A phenylalanine flanked by glutamates marks this site, on the first strand of a ribosome-associated protein from Pseudomonadota. Our binder is a nanobody. All structures and binding effects here come from computation, not measurement.

The target sequence: MQEFEVELSNEFIELHNLLKITNVASSGGQGKQIVASGDVQVDGHQELRKACKIRAGQIVQVGESVLIRVVAAAE

The starting nanobody: QVQLQESGGGLEQAGDSLRLSCAASGLTFSTYAMGWFRQAPGKEREFVAYIRARSGSTYYTNSVKGRFTISRDNAKNTVYLQMNSLKPEDTAVYYCARAQQPGVVPLTGTNYYWGQGTQVTVSS

Here is the predicted structure of the unmutated complex.
Amino acid sequence: MQEFEVELSNEFIELHNLLKITNVASSGGQGKQIVASGDVQVDGHQELRKACKIRAGQIVQVGESVLIRVVAAAE
Amino acid sequence: QVQLQESGGGLEQAGDSLRLSCAASGLTFSTYAMGWFRQAPGKEREFVAYIRARSGSTYYTNSVKGRFTISRDNAKNTVYLQMNSLKPEDTAVYYCARAQQPGVVPLTGTNYYWGQGTQVTVSS
């Protein structure tokens, strides 16, 4: 299993972009396809909205292979 | 694209201290998490410590907590590992690592750029 922490630069990141910056998706289009396929959970619940806003403290899981913890950056 | 050059390795006695440095080339050093991994002979490369890009907070593997300190100097594009109270089990090649994506901290040994390594040998 690959595990990541992602420090936000803003209040949120859209789900498909989160998959792109972690290289879970190789392109923006693939990120949207992965979300649409139903493999993505946000805080343990399936998420199908490609532009879902992910905020500090949330956990994103892609199948059984990827776990992403989103954290706030100190300002 | 990015080059990482470690320095400061050597032969030490148990209980001694050693400071490793890693100079990074490339742009926007301050936006990337930096870390140290190590590999003993016949073992897989293991995580030692990282320092986050934005918050600057640090994390250490259990076997080095309280003995090792990671720090960074963004003005010099340099990350450090201060190693105190060295033990023979700290003997390894130490690798500097830079996360491949801004703001992302891989918690496994993937998605890093690596230096060539510096040998640290600790005798009893």

We number each chain sequentially, without an antibody scheme. The binder's CDR3 loop pairs backbone to backbone with target Glu3, Glu5 and Glu7, and gathers side chains around target Phe4. Its CDR2 loop makes polar contacts with Glu5 and Glu7. Each round modifies the baseline, meaning the best design so far.

In the first round, the binder is given Arg52 to Gly and Tyr59 to Asn, and it is predicted to bind better. Arg52's salt bridge to target Glu5 disappears, and position 59 makes no lasting contact in either form. However, binder Ser57 gains a hydrogen bond to Glu5, and Arg54 a backbone bond to target Ala74. Removing bulk may let CDR2 settle, though we cannot credit either substitution alone. Both enter the baseline.

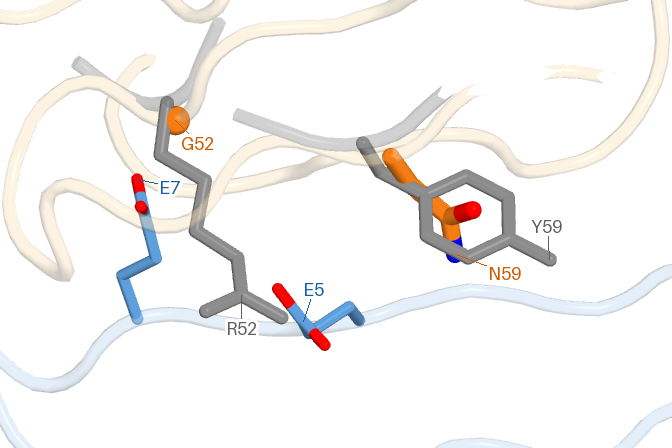
Arg52 to Gly and Tyr59 to Asn, with old side chains gray, new ones orange, and target Glu5 and Glu7 blue. Only one of the repeated predictions is pictured each time, with dashes for its possible hydrogen bonds; the discussion ignores those that don't recur across predictions.

With Ser57 to Asn applied, predicted binding is enhanced. Both residues hydrogen-bond to target Glu5, so the contacts alone do not explain the gain; perhaps the longer amide meets the carboxylate at a better angle. We carry Asn57 forward.

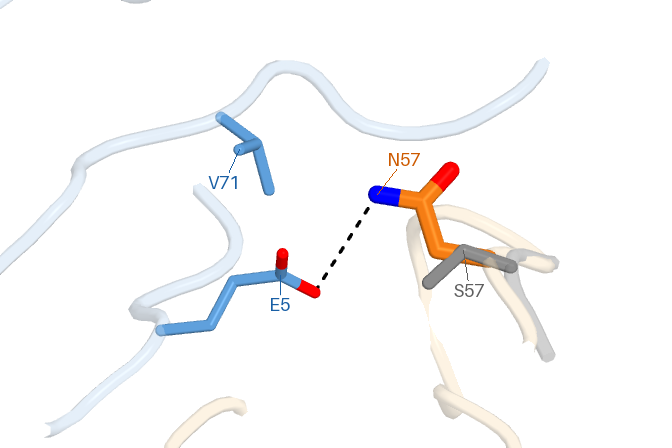
Ser57 to Asn, beside target Glu5 and Val71.

The modelled interaction of the Gly56 to Ile variant loses strength against the baseline. Glycine only grazes target Glu7, whereas isoleucine rests against target Ala74. That new contact probably fails to repay the cost of putting a branched residue into this loop, and Gly56 stays.

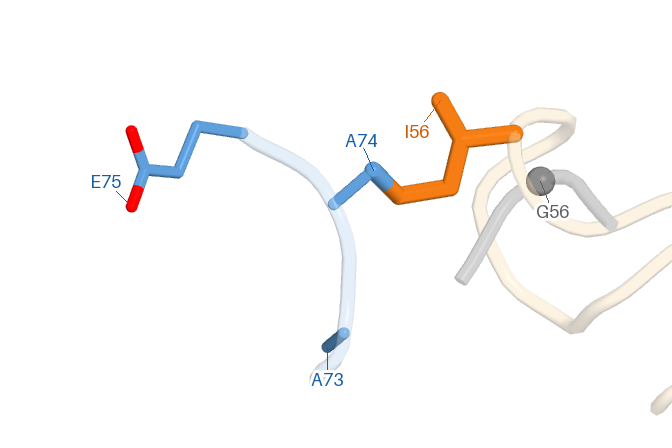
Gly56 to Ile, near target Ala73, Ala74 and Glu75.

The Tyr50 to Ala variant's computed grip on the target is much tighter than before. Tyrosine's hydrogen bond to target Glu5 goes, and alanine makes no lasting contact. Elsewhere, binder Asn59 now bonds to target Arg69, Thr108 bonds to the target's Glu3 backbone, and Asn111 meets target Phe4. The ring may have been holding its neighbours away from the strand. Ala50 joins the baseline.

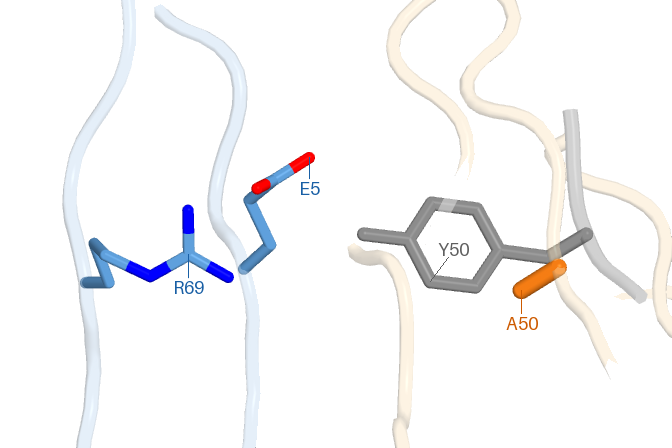
Tyr50 to Ala, with target Glu5 and Arg69.

For Ala53 to Gly, the model expects binding to hold roughly level. This position bonds to target Glu7 through its backbone, which glycine can also do. Binder Thr108 loses its bond to target Glu3 at no evident cost. With nothing gained, we keep Ala53.

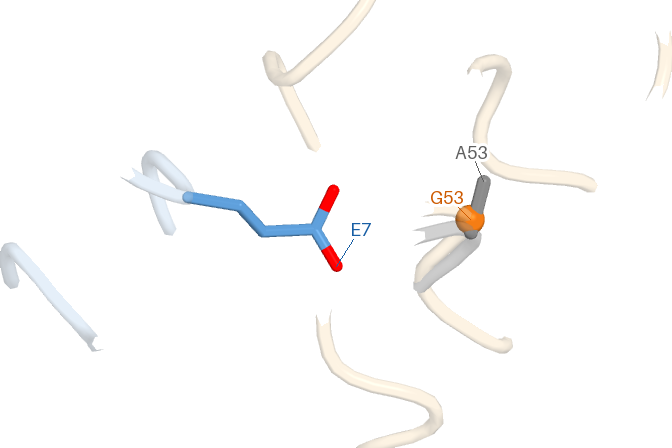
Ala53 to Gly, beside target Glu7.

On the next prediction, Ala53 to Gly together with Pro106 to Arg would make binding far weaker. Arginine keeps proline's contact with target Phe4 and bonds to the backbone of target Thr22, while binder Asn111 loses both of those partners. Since Gly53 alone is about neutral, suspicion falls on Arg106, which may loosen the loop or crowd Asn111. Neither substitution is kept.

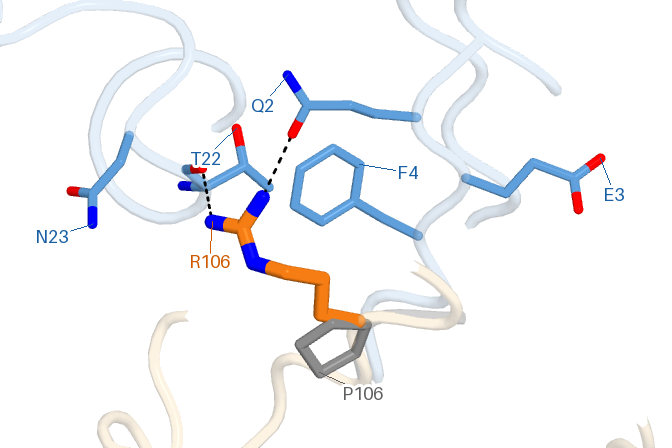
Pro106 to Arg, near target Phe4, Thr22 and Asn23.

If the binder is given Gly103 to Leu, it is expected to bind worse. The backbone pairing with target Glu7 survives, and leucine adds contact with Glu7 and Ser9. But binder Arg54 stops lying against Glu7 and loses its bond to that residue's backbone. A greasy side chain seems a poor trade in this polar corner, so Gly103 remains.

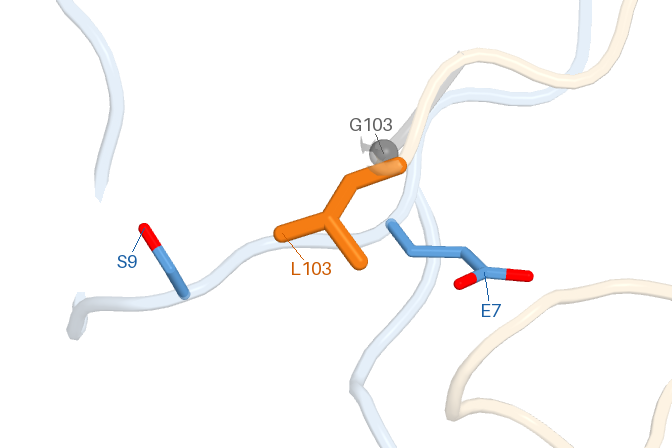
Gly103 to Leu, with target Glu7 and Ser9.

With Val105 to Ala applied, computed binding is greatly reduced. Valine lies across target Glu5 and Glu7; alanine keeps the backbone bond and contact with Glu5 but cannot reach Glu7, where binder Arg54 also loses contacts. Remember that glutamate has a nonpolar stem beneath its charge. Valine plausibly covers those stems, and we retain it.

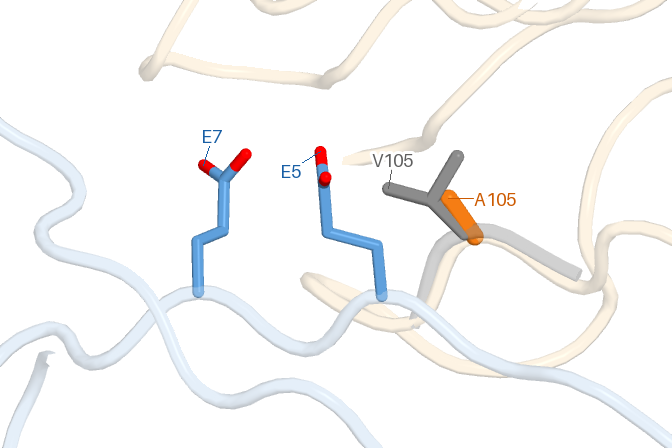
Val105 to Ala, facing target Glu5 and Glu7.

The variant carrying Arg54 to Leu and Leu107 to Val makes a predicted interaction that loses much of the baseline's strength. Leu54 preserves the bonds made by its own backbone but lacks arginine's bond to the target's Glu7 backbone. The shorter Val107 still touches target Glu3 but no longer Phe4. Either loss could matter, and the pair is dropped.

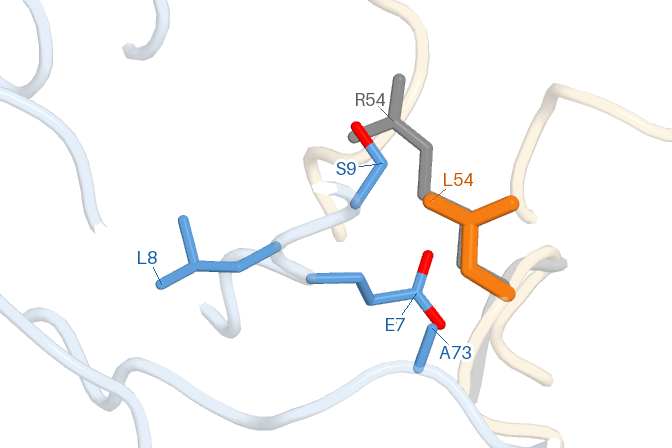
Arg54 to Leu, among target Glu7, Leu8, Ser9 and Ala73.

The Gly103 to Lys variant's modelled grip is far looser than the baseline's. Lysine keeps the backbone pairing with target Glu7 and adds a hydrogen bond to target Ser9, while binder Arg54 again loses its bond to the Glu7 backbone. Notice that a positive charge near an acidic strand need not form a salt bridge. We keep glycine.

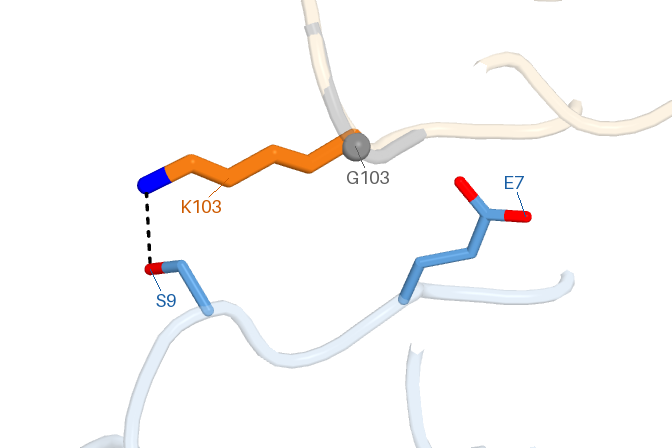
Gly103 to Lys, with target Glu7 and Ser9.

For Leu107 to Gln with Thr108 to Pro, the model expects binding to fall steeply. In the baseline, both positions bond to the target's Glu3 backbone, and leucine lies against Glu3 and Phe4. The variant cannot be placed reliably, so its contacts are unknown. Glutamine is more polar than leucine and proline lacks a backbone NH, but these are only possible causes. The baseline stands.

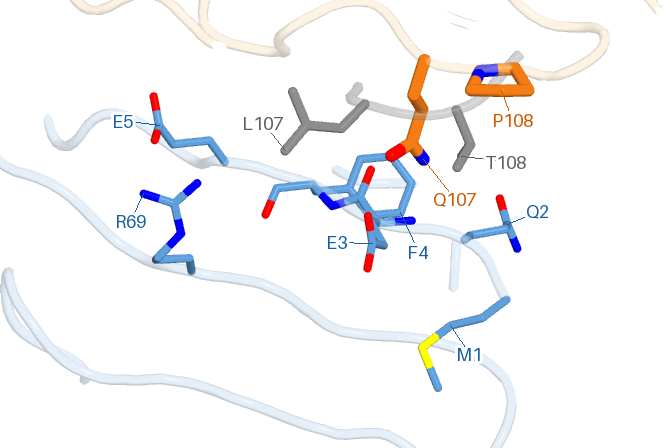
Leu107 to Gln and Thr108 to Pro, overlaid on the earlier design's pose near target Gln2, Glu3 and Phe4.

By the next prediction, Gly56 to Thr would make binding weaker. Threonine merely brushes target Ala74, and binder Arg54 loses its hold on target Glu7, although Asn57 gains a bond there. Two branched replacements now suggest that the loop needs glycine's small size or backbone freedom, and Gly56 stays.

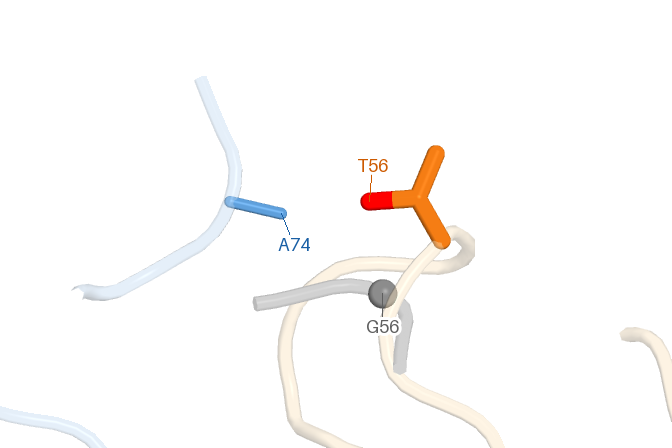
Gly56 to Thr, beside target Ala74.

Given Gly103 to His, the binder is predicted to bind worse. The backbone bond to target Glu7 persists, and this time binder Arg54 keeps its bonds and even gains contact with target Leu8 and Ser9. Disturbing Arg54 therefore cannot explain every result at position 103. A backbone shape that favors glycine would fit all three, and we leave it in place.

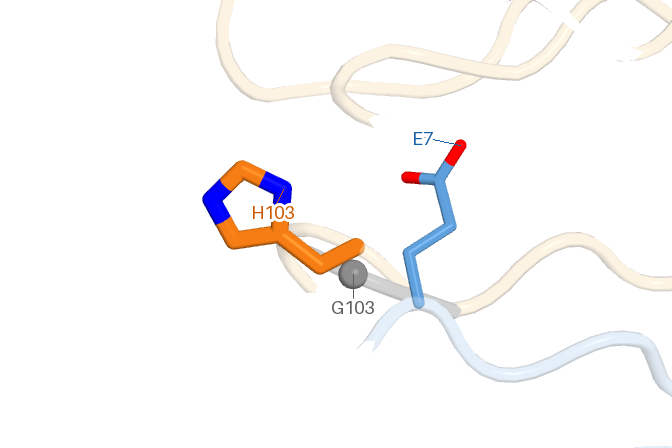
Gly103 to His, next to target Glu7.

With Pro106 to Phe applied, modelled binding is sharply reduced. Either ring touches target Phe4, but binder Asn111 loses its contacts with Phe4 and Thr22, just as in the round with Arg106. Proline probably suits this spot because it is compact and holds the loop's shape. It remains in the baseline.

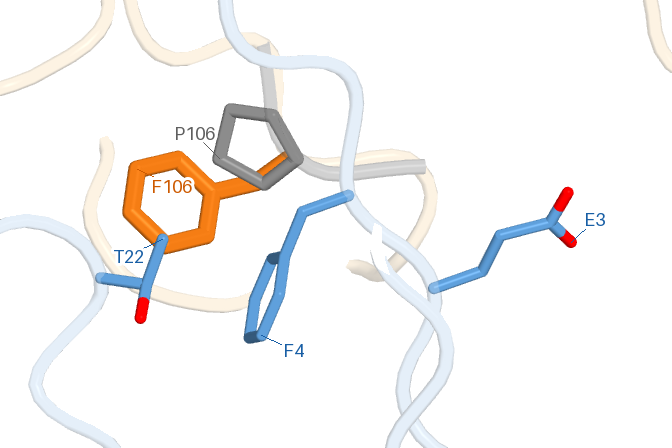
Pro106 to Phe, with target Glu3, Phe4 and Thr22.

The computed interaction of the variant with Ser55 to Ala and Asn111 to Tyr loses a great deal of strength. Serine's hydrogen bonds to target Glu7 vanish, as do asparagine's contacts with target Phe4 and Thr22, and neither newcomer engages the target steadily. Both loops are affected at once, so we cannot divide the blame. Neither substitution is carried forward.

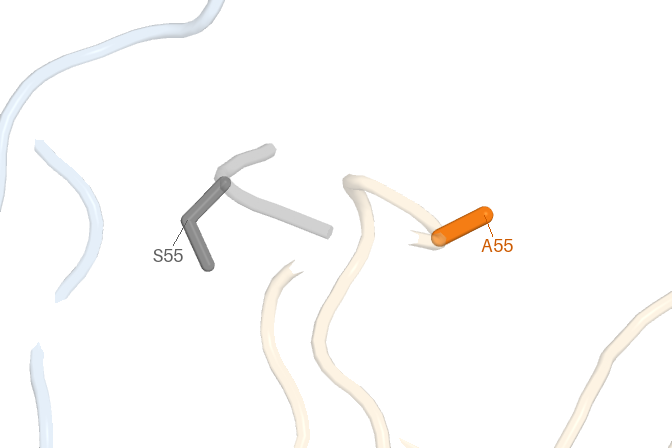
Ser55 to Ala, with the old binder overlaid on the new pose and no target residue near enough to draw.

The Ala53 to Asn variant's predicted grip is looser than the baseline's. Its backbone still bonds to target Glu7, but neighbouring Arg54 loses its contacts with that glutamate, while binder Asn57 gains one. Since glycine is tolerated here, the limit may be size. We keep alanine.

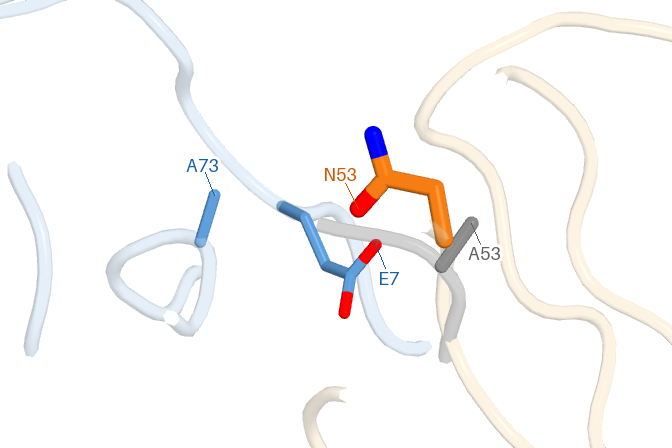
Ala53 to Asn, near target Glu7 and Ala73.

For Arg54 to Lys plus Thr110 to Leu, the model expects binding to fall. Lysine conserves the charge but, like leucine earlier, misses the bond to the target's Glu7 backbone. Leu110 trades a hydrogen bond to target Gln2 for simple packing, and binder Asn111 shifts from target Phe4 and Thr22 to Asn23. The effects cannot be separated, and both substitutions are set aside.

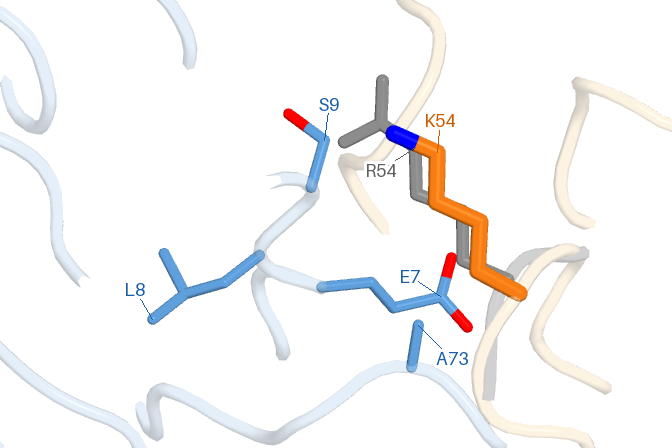
Arg54 to Lys, among target Glu7, Leu8, Ser9 and Ala73.

On this round's prediction, Asn111 to Leu would leave binding about the same. Leucine gives up the hydrogen bond to the target's Thr22 backbone but nestles against Phe4, Thr22 and Asn23. Broader packing appears to offset the lost bond, and the baseline is unchanged.

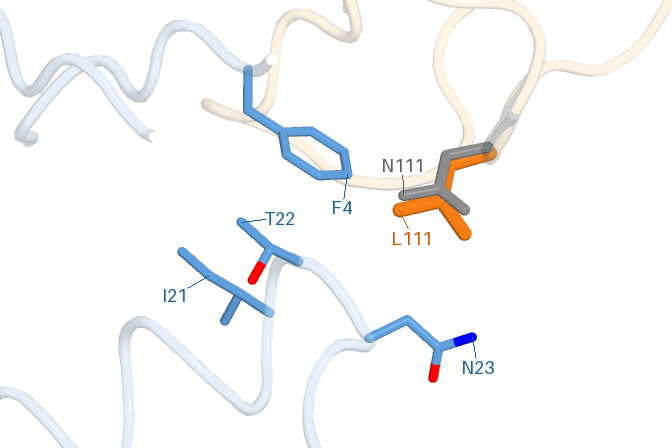
Asn111 to Leu, with target Phe4, Ile21, Thr22 and Asn23.

The best design overall is thus the one from the fourth round, combining Tyr50 to Ala, Arg52 to Gly, Ser57 to Asn and Tyr59 to Asn. It is predicted to bind far better than the start, with a confidently modelled interface.

Its sequence: QVQLQESGGGLEQAGDSLRLSCAASGLTFSTYAMGWFRQAPGKEREFVAAIGARSGNTNYTNSVKGRFTISRDNAKNTVYLQMNSLKPEDTAVYYCARAQQPGVVPLTGTNYYWGQGTQVTVSS

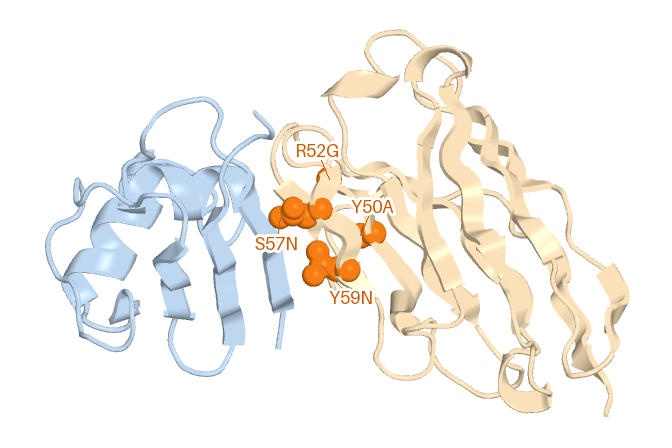
The whole final complex, with the target pale blue, the binder pale orange, and side chains that differ from the start as orange spheres.

What does this target want? The predictions favor a CDR3 that pairs with its first strand, using the backbones of binder Gly103, Val105 and Leu107 against target Glu7, Glu5 and Glu3. They favor nonpolar side chains around target Phe4, supplied by binder Val104, Pro106 and Leu107, with either asparagine or leucine at 111. Binder position 105 appears to need enough nonpolar bulk to span two glutamate stems.

In CDR2, they favor hydrogen-bond donors around target Glu7: the backbone of a small residue at 53, then Arg54 and Ser55. Nearby, the preferred combination is small residues at 50 and 52 with asparagines at 57 and 59, the latter bonding to target Glu5 and Arg69. They argue against adding side chains at Gly56 or Gly103, enlarging Ala53 or Pro106, and trimming Val105. Judge a substitution by its effect on the whole loop, because here a new contact often accompanies weaker predicted binding, while the largest predicted gain comes from cutting back a side chain that already touches the target.